A binder at this site had to bury a surface crowded with carboxylates, which give up their water reluctantly unless offered hydrogen bonds or positive charge in return. The target, a DUF3168 domain-containing protein from Desulfobulbaceae, presented E14, D93 and D96 on helices and E18, D99 and E100 on loops. Among them lay modest nonpolar patches around A11, G15, P17 and V97.

Target sequence: MNELLEAVRKALSEGMPEIRDVFIATDEQVLPAGARLPCIGIKDGTIKTRKLTCGVTEKTLQLSIIAWSPQGKDAAQVTGDPTQPGVVQMIRDIEDVLDENMLSIVGMTYAGPVEEAESRLFINKQNKTIQQKIIIFEYERER

Starting nanobody: QVQLVESGGGLVQPGRSLRLSCAASGYDISGRYSAWYRQAPGKQRELVASIGYAGGTKYADSVKGRFTISRDNGKNTVYLQMNSLKPEDTAVYYCNVKYKSYWGQGTQVTVSS

A model of the two together, with the target as the first chain:
Amino acid sequence: MNELLEAVRKALSEGMPEIRDVFIATDEQVLPAGARLPCIGIKDGTIKTRKLTCGVTEKTLQLSIIAWSPQGKDAAQVTGDPTQPGVVQMIRDIEDVLDENMLSIVGMTYAGPVEEAESRLFINKQNKTIQQKIIIFEYERER
Amino acid sequence: QVQLVESGGGLVQPGRSLRLSCAASGYDISGRYSAWYRQAPGKQRELVASIGYAGGTKYADSVKGRFTISRDNGKNTVYLQMNSLKPEDTAVYYCNVKYKSYWGQGTQVTVSS
């Protein structure tokens, strides 16, 4: 899991150069102090282990990728405005970076999105309204 | 099927300029990640420049101020303008679209007196 989290963090940081902060998150509901918007958090999810023949194991790893963006002029819109990307657009860009990307991890055989939650409003520590959207990615690895 | 065709490489003298082009087909580069990498003999492939969704760019320290990545969405083409070329810039240059997913065949750049 730690290798996967760091590989995903690196891929999103490099693949989305406009995003100032890409970090490992401990909680989907916590935006770290000092995080510069728009930003991306990566949180560990479930790990499912299955034994295969000849002592090989398969791991199915899920992780949450959390997009935060400031709320635009139209509070009902989550697509963003000309000055900043909305969380819906950020999730599309996250998918473009990560989908079918094995991240050069030995034994990685699958990478893809499995679930998107609806976008939500989130109030940060400075009492400002921030859009949030979460996508779940699944990775399959054989060891 | 995604295809990337690099062009514009060649042999040039130090201090001269080259412009590399990467024409994409089967993948729309508009508003998406594109990059140039290079690999010198006996070295690992390294990032030279990248351009992201909103046009944000990153450069290797060795090329900052000399190289510029850009794209023309109408031609579905990514460019690398290389100015003030040095012998250390000698390498095969590879186009990448969709973060480390699709690669061109490479174009040789040789900087020699």

Residues are numbered sequentially along each chain, not by an antibody scheme. All structures and binding changes here were computed, and none was measured in the lab.

At the start, the binder's CDR1 reached target D96 through Y27 and R32, and target G15 through Y33. The CDR2 backbone hydrogen-bonded to target E18, while CDR3 contributed K98 and Y99. Each variant was compared with the parent sequence, meaning the best design up to that point.

A54L+Y99L was predicted to bind far more weakly, and no reliable pose emerged. In the parent sequence, binder A54 in CDR2 had lain against target E18. Binder Y99 had covered target A11, E14, G15 and V97, and hydrogen-bonded to E14 and, through its backbone, N101. Leucine offers neither a flat ring nor a hydroxyl, a plausible cause, although the edit at 54 may have contributed.

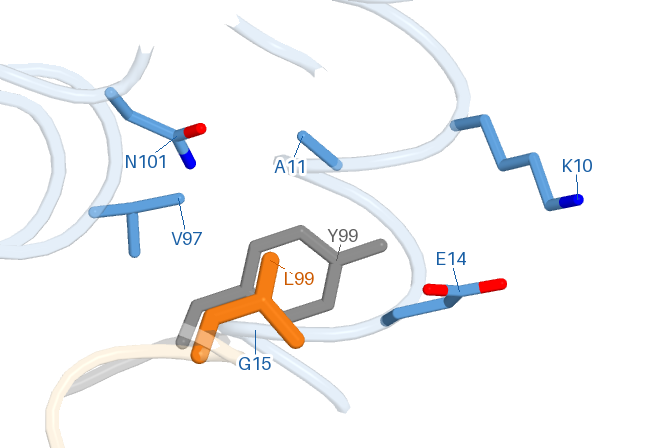
Y99L beside target A11, E14, G15 and V97, with the old side chain gray, the new one orange and target residues blue. Each close-up shows one of several predicted models, with close polar atoms joined by dashes; only those that persist from model to model count as bonds in the text.

For G52S+Y99A, the predicted effect was strongly negative. The model could not place the variant with confidence. Alanine would leave most of the target's A11/G15/V97 patch uncovered, and serine added a side chain where CDR2 had only grazed target P17 and E18.

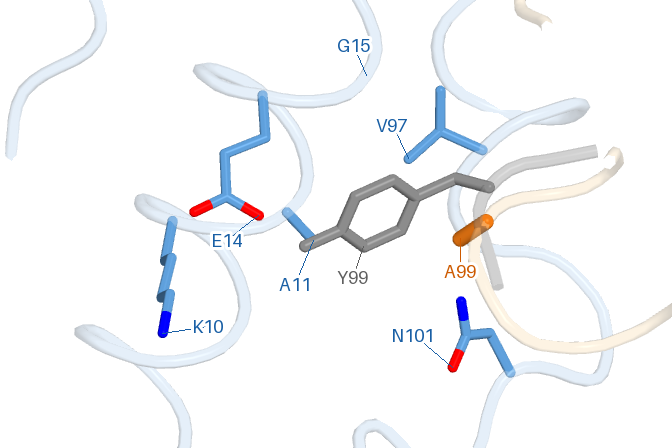
Y99A laid onto the earlier design's pose, near target A11, E14, G15 and V97.

G31D+A54S left predicted binding about the same. Binder S54 kept the backbone bond and packing with target E18 and added a side-chain hydrogen bond to it. In CDR1, G31 had brushed target D93, whereas D31 found no lasting partner. Binder R32 also stopped packing on target D96, and binder Y99 lost its bond to target N101, perhaps offsetting the gain. Neither edit was kept.

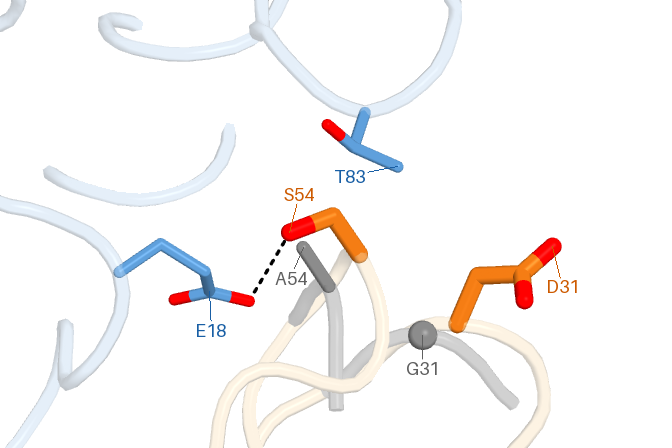
A54S and G31D, shown with target E18 and T83.

G55L+Y99D was expected to be a much weaker binder, and it had no dependable pose. Aspartate at binder 99 would put a negative charge beside target E14 while removing the ring from the nonpolar patch. Leucine may also have disturbed the CDR2 turn, where the backbone of G55 had bonded to target E18.

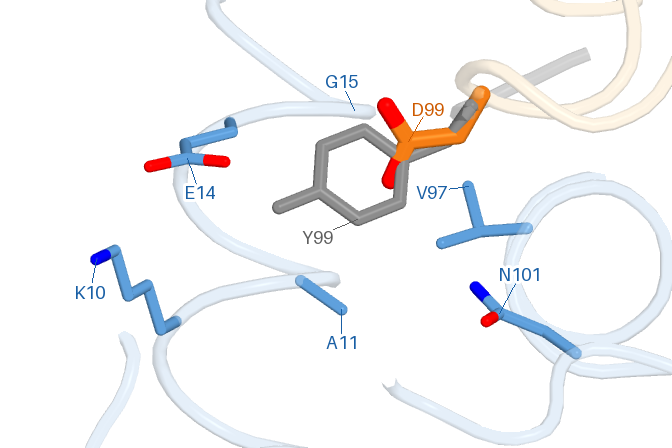
Y99D among target K10, A11, E14, G15 and V97.

With R32S+Y99F, the predicted effect was neutral, and the parent sequence stayed. Binder F99 still covered target A11, E14, G15 and V97, though the bonds to E14 and N101 disappeared. Binder S32 no longer reached target D96, binder Y27 lost its bond to that residue, and binder K98 released the target backbone at D96 and D99. Tolerance of these losses suggested that the ring at 99 mattered more than its hydroxyl.

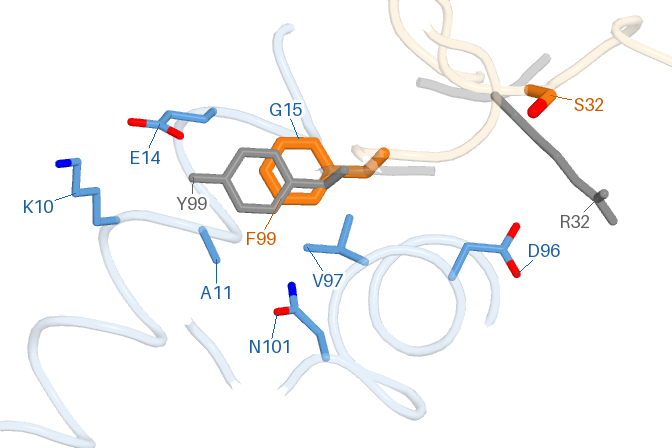
Y99F and R32S with target A11, E14, G15, D96 and V97.

Y53N+K98R was predicted to bind more tightly and became the parent sequence. In CDR2, N53 retained the tyrosine's backbone bond to target E18 and its packing on Q89 and D93, and added a hydrogen bond to D93. A small amide donor plausibly suited that polar helix face. Binder R98 held the target backbone at D96 and D99, as lysine had. Elsewhere, binder Y33 gained packing on target P17, while Y27's bond and R32's packing with target D96 lapsed, as did Y99's bond to target N101. The benefit could not be assigned to either edit alone.

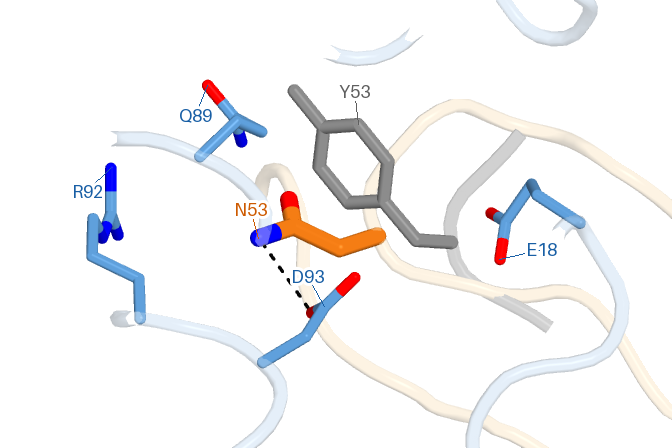
Y53N next to target E18, Q89, R92 and D93.

The predicted effect of Y33R+G52Y+Y99F was strongly negative, with no trustworthy pose. Since F99 had been tolerated earlier, the other edits were likelier causes. Arginine replaced the binder ring lying on target G15 and P17, and tyrosine may have crowded the spot where binder G52 had skimmed target P17 and E18.

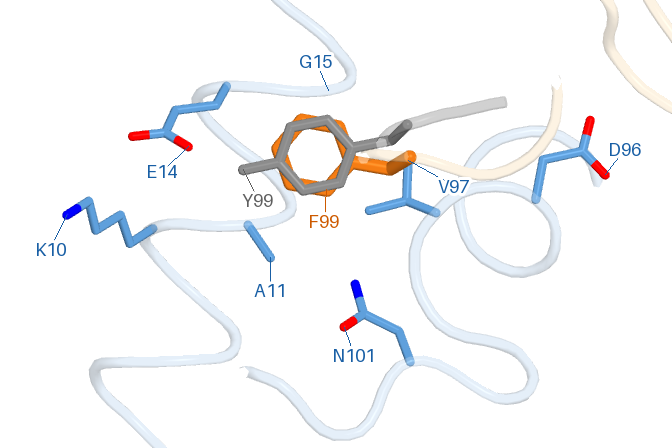
Y99F beside target A11, E14, G15, D96 and V97.

S50R+R98S was predicted to bind much more weakly. No convincing complex formed in the model. Serine at binder 98 was probably too short to reach the target backbone at D96 and D99. Arginine at binder 50, where serine had scarcely met target P17, may have been too bulky despite its favorable charge.

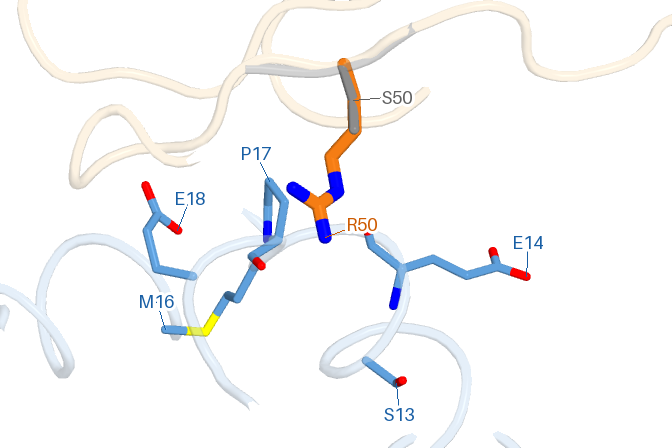
S50R laid onto the earlier design's pose, near target S13, E14, P17 and E18.

Y33Q+Y99F was expected to be a weaker binder. Binder Q33 only grazed target G15, where tyrosine had covered both G15 and P17. Binder F99 kept its packing but lacked the bond to target E14. Binder R98 traded its bonds to the target backbone for packing on D96 and a salt bridge with D99, and binder R32 lost the salt bridge it had made to target D96 in the parent sequence. Given the earlier tolerance of F99, losing the ring at 33 seemed the likelier cause.

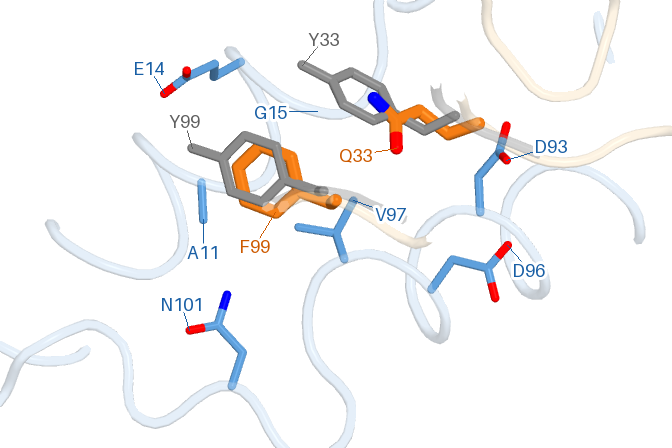
Y99F and Y33Q with target A11, E14, G15, D96 and V97.

Y33N+N53H+K58D had a large negative predicted effect and yielded no reliable pose. The edits removed the binder's ring from target G15 and P17 and changed its hydrogen-bond partner for target D93. They also reversed the charge of binder K58, which had packed on target P17 and bonded to the backbone of S13. An acid there would probably be unwelcome near target E14, but the effects could not be separated.

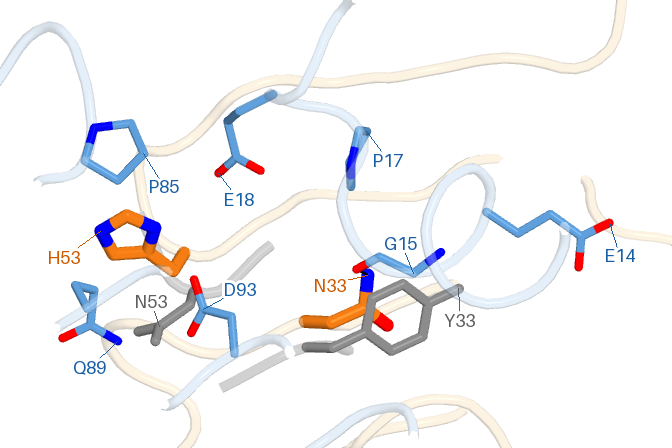
N53H and Y33N near target G15, P17, E18, Q89 and D93.

R32N+Y33T was predicted to bind far more weakly. Binder T33 packed on target G15 and bonded to its backbone, but no longer covered P17. Binder N32 escaped the arginine's proximity to the like charge of target R92, yet gave up the salt bridge with D96. Binder R98 took up such a bridge while losing its bonds to the target backbone, and binder N53 stopped packing on target D93. New packing of binder L47 on target E14 apparently did not compensate.

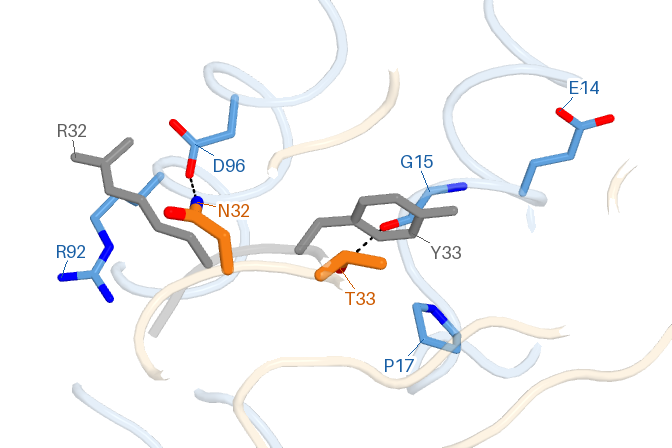
Y33T and R32N with target G15, P17, R92 and D96.

Y33R+N53G was expected to be a far weaker binder, and its placement was uncertain. Glycine removed the binder amide that had bonded to target D93. Arginine at binder 33 might have seemed apt for an acidic target, but the surface beneath it was the uncharged G15 and P17, probably better served by a ring.

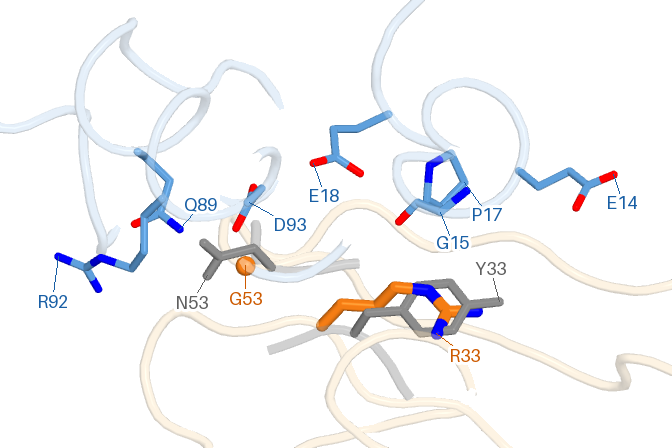
Y33R and N53G near target G15, P17, E18 and D93.

For G31D+A54P+G56D, the predicted effect was sharply negative. The model settled on no credible pose. Proline at binder 54 removed a backbone NH and constrained the loop beside target E18. Aspartate at binder 56 brought negative charge toward that same glutamate. D31 had appeared in a neutral variant, so the CDR2 edits were the more probable culprits.

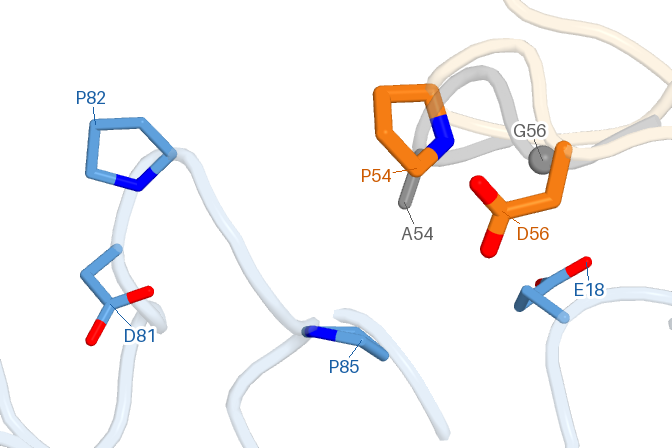
A54P and G56D beside target E18, D81, P82 and P85.

G31L+Y33H+G55A was predicted to bind much more weakly, without a dependable pose. Binder G31 had made only marginal contact with target D93, and G55 had no steady contact in this parent sequence, so any cost there may have come through loop shape. Histidine at binder 33 offered target G15 and P17 a smaller, more polar ring.

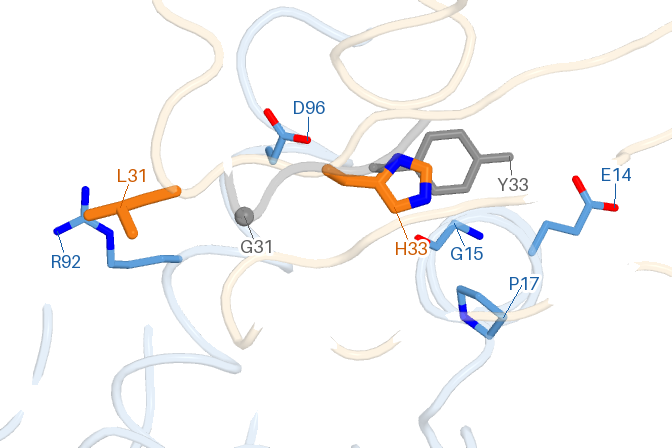
Y33H and G31L with target G15, P17, R92 and D96.

Y33H+T57Y was expected to be a much weaker binder. Binder H33 packed on target G15 but no longer on P17, and binder Y57 merely brushed P17, as threonine had. Binder N53 also lost its backbone bond to target E18. The result suggested that aromatic character alone was insufficient at 33, although Y57 could have shared the blame.

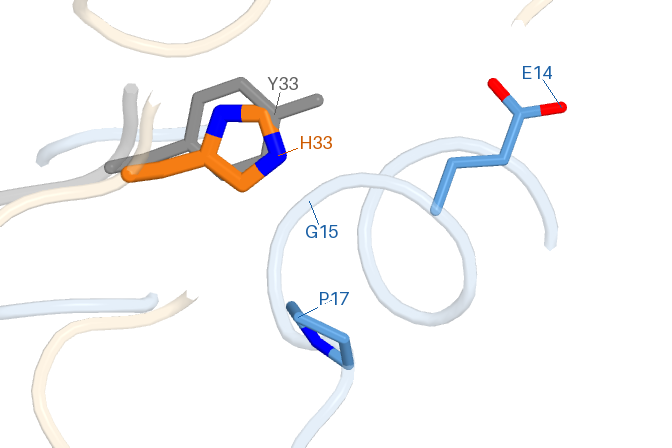
Y33H against target E14, G15 and P17.

The predicted effect of G31S+N53Y+R98G was negative. Binder Y53 packed only on target Q89, without the asparagine's bonds to E18 and D93. Binder G98 lost the hold on the target backbone at D96 and D99, and S31 barely reached target Q89 and D93. Tyrosine at 53 and a long basic residue at 98 had coexisted in the starting design, but here the losses at the two positions could not be disentangled.

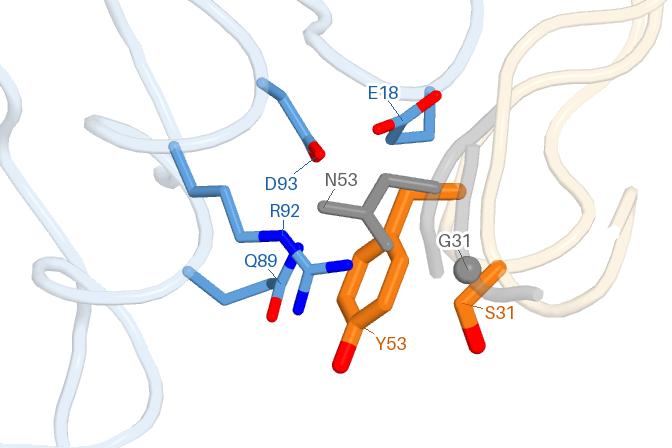
N53Y and G31S near target E18, Q89, R92 and D93.

R32K+A54M+S101R was predicted to bind more tightly, and all three edits were carried forward. In CDR3, binder S101 had lacked a steady partner, whereas R101 packed on target E100 and formed a salt bridge with it. Binder K32 kept the salt bridge to target D96 without the close approach to target R92. Binder M54 packed on target E18, as alanine had, and restored a backbone bond to it, while binder R98 gained packing on target D96. Better charge pairing was a plausible explanation, though no edit was isolated.

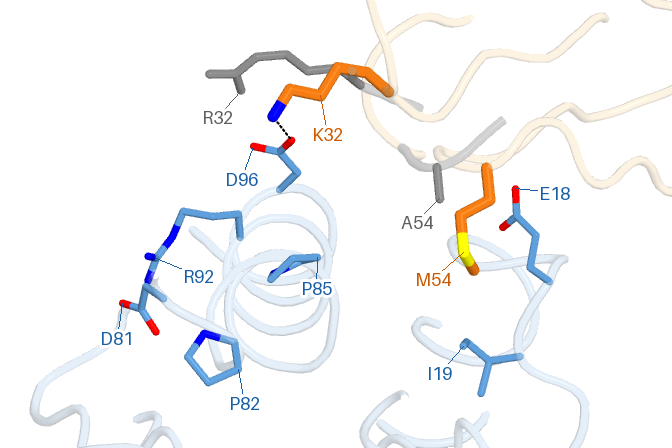
A54M and R32K with target E18, P82, P85, R92 and D96.

G55D+G56W was expected to be a stronger binder and became the parent sequence. Both binder glycines had bonded to target E18 through their backbones in the preceding design. W56 instead packed on target P17, E18 and T83 and hydrogen-bonded to the T83 backbone, while D55 made no steady contact. Binder M54 left target E18, and binder K58 lost its bond to target S13. Meanwhile binder N53 gained packing on target E18, and binder R101 bonded to the backbone of target D99. The broad indole probably supplied the gain, although D55 could have helped shape the turn.

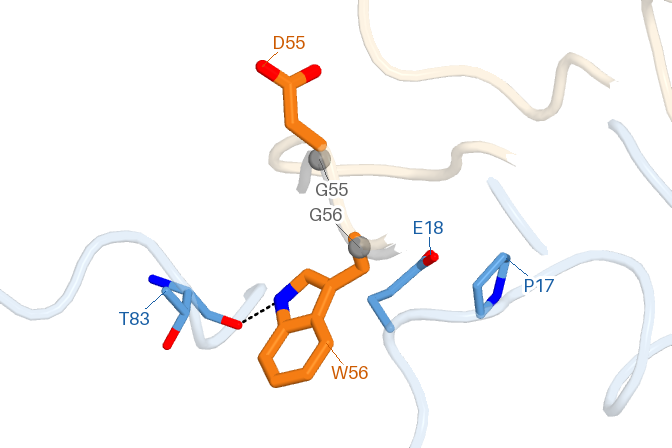
G56W and G55D beside target P17, E18 and T83.

That variant was the best overall, carrying R32K+Y53N+A54M+G55D+G56W+K98R+S101R. It was predicted to bind far more tightly than the starting nanobody, with a moderately confident interface. In its model, binder M54 rested on target T83, Q84 and P85, binder Y27 again bonded to target D96, and the unedited binder K100 formed a salt bridge with target E14.

Final nanobody: QVQLVESGGGLVQPGRSLRLSCAASGYDISGKYSAWYRQAPGKQRELVASIGNMDWTKYADSVKGRFTISRDNGKNTVYLQMNSLKPEDTAVYYCNVRYKRYWGQGTQVTVSS

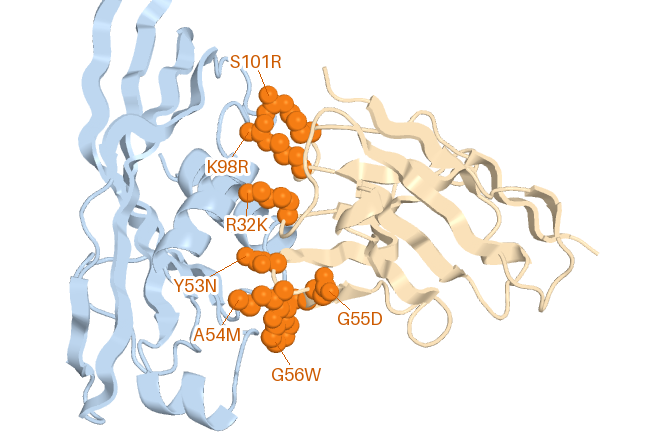
The whole final complex, with the target pale blue, the binder pale orange and side chains that differ from the start as orange spheres.

Overall, the predictions favored broad rings on the target's nonpolar patches, flanked by donors and positive charges for its acids. The rings were binder Y33 on target G15 and P17, Y99 on target A11, E14, G15 and V97, and W56 on target P17, E18 and T83. The polar partners were a small amide at binder 53 for target D93, a long basic side chain at 98 for target D96 and D99, lysine at 32 for target D96, and arginine at 101 for target E100.

The predictions disfavored variants that replaced Y33, removed the ring at 99 or shortened 98, although phenylalanine at 99 was tolerated in one pairing. They also argued against bulk at binder 50 and 52, proline at 54, and acids at 56, 58 or 99, near target E18 and E14. Aspartate was accommodated at 31 and 55, where it made no steady target contact. Because every variant combined edits, these preferences remained inferences about individual positions.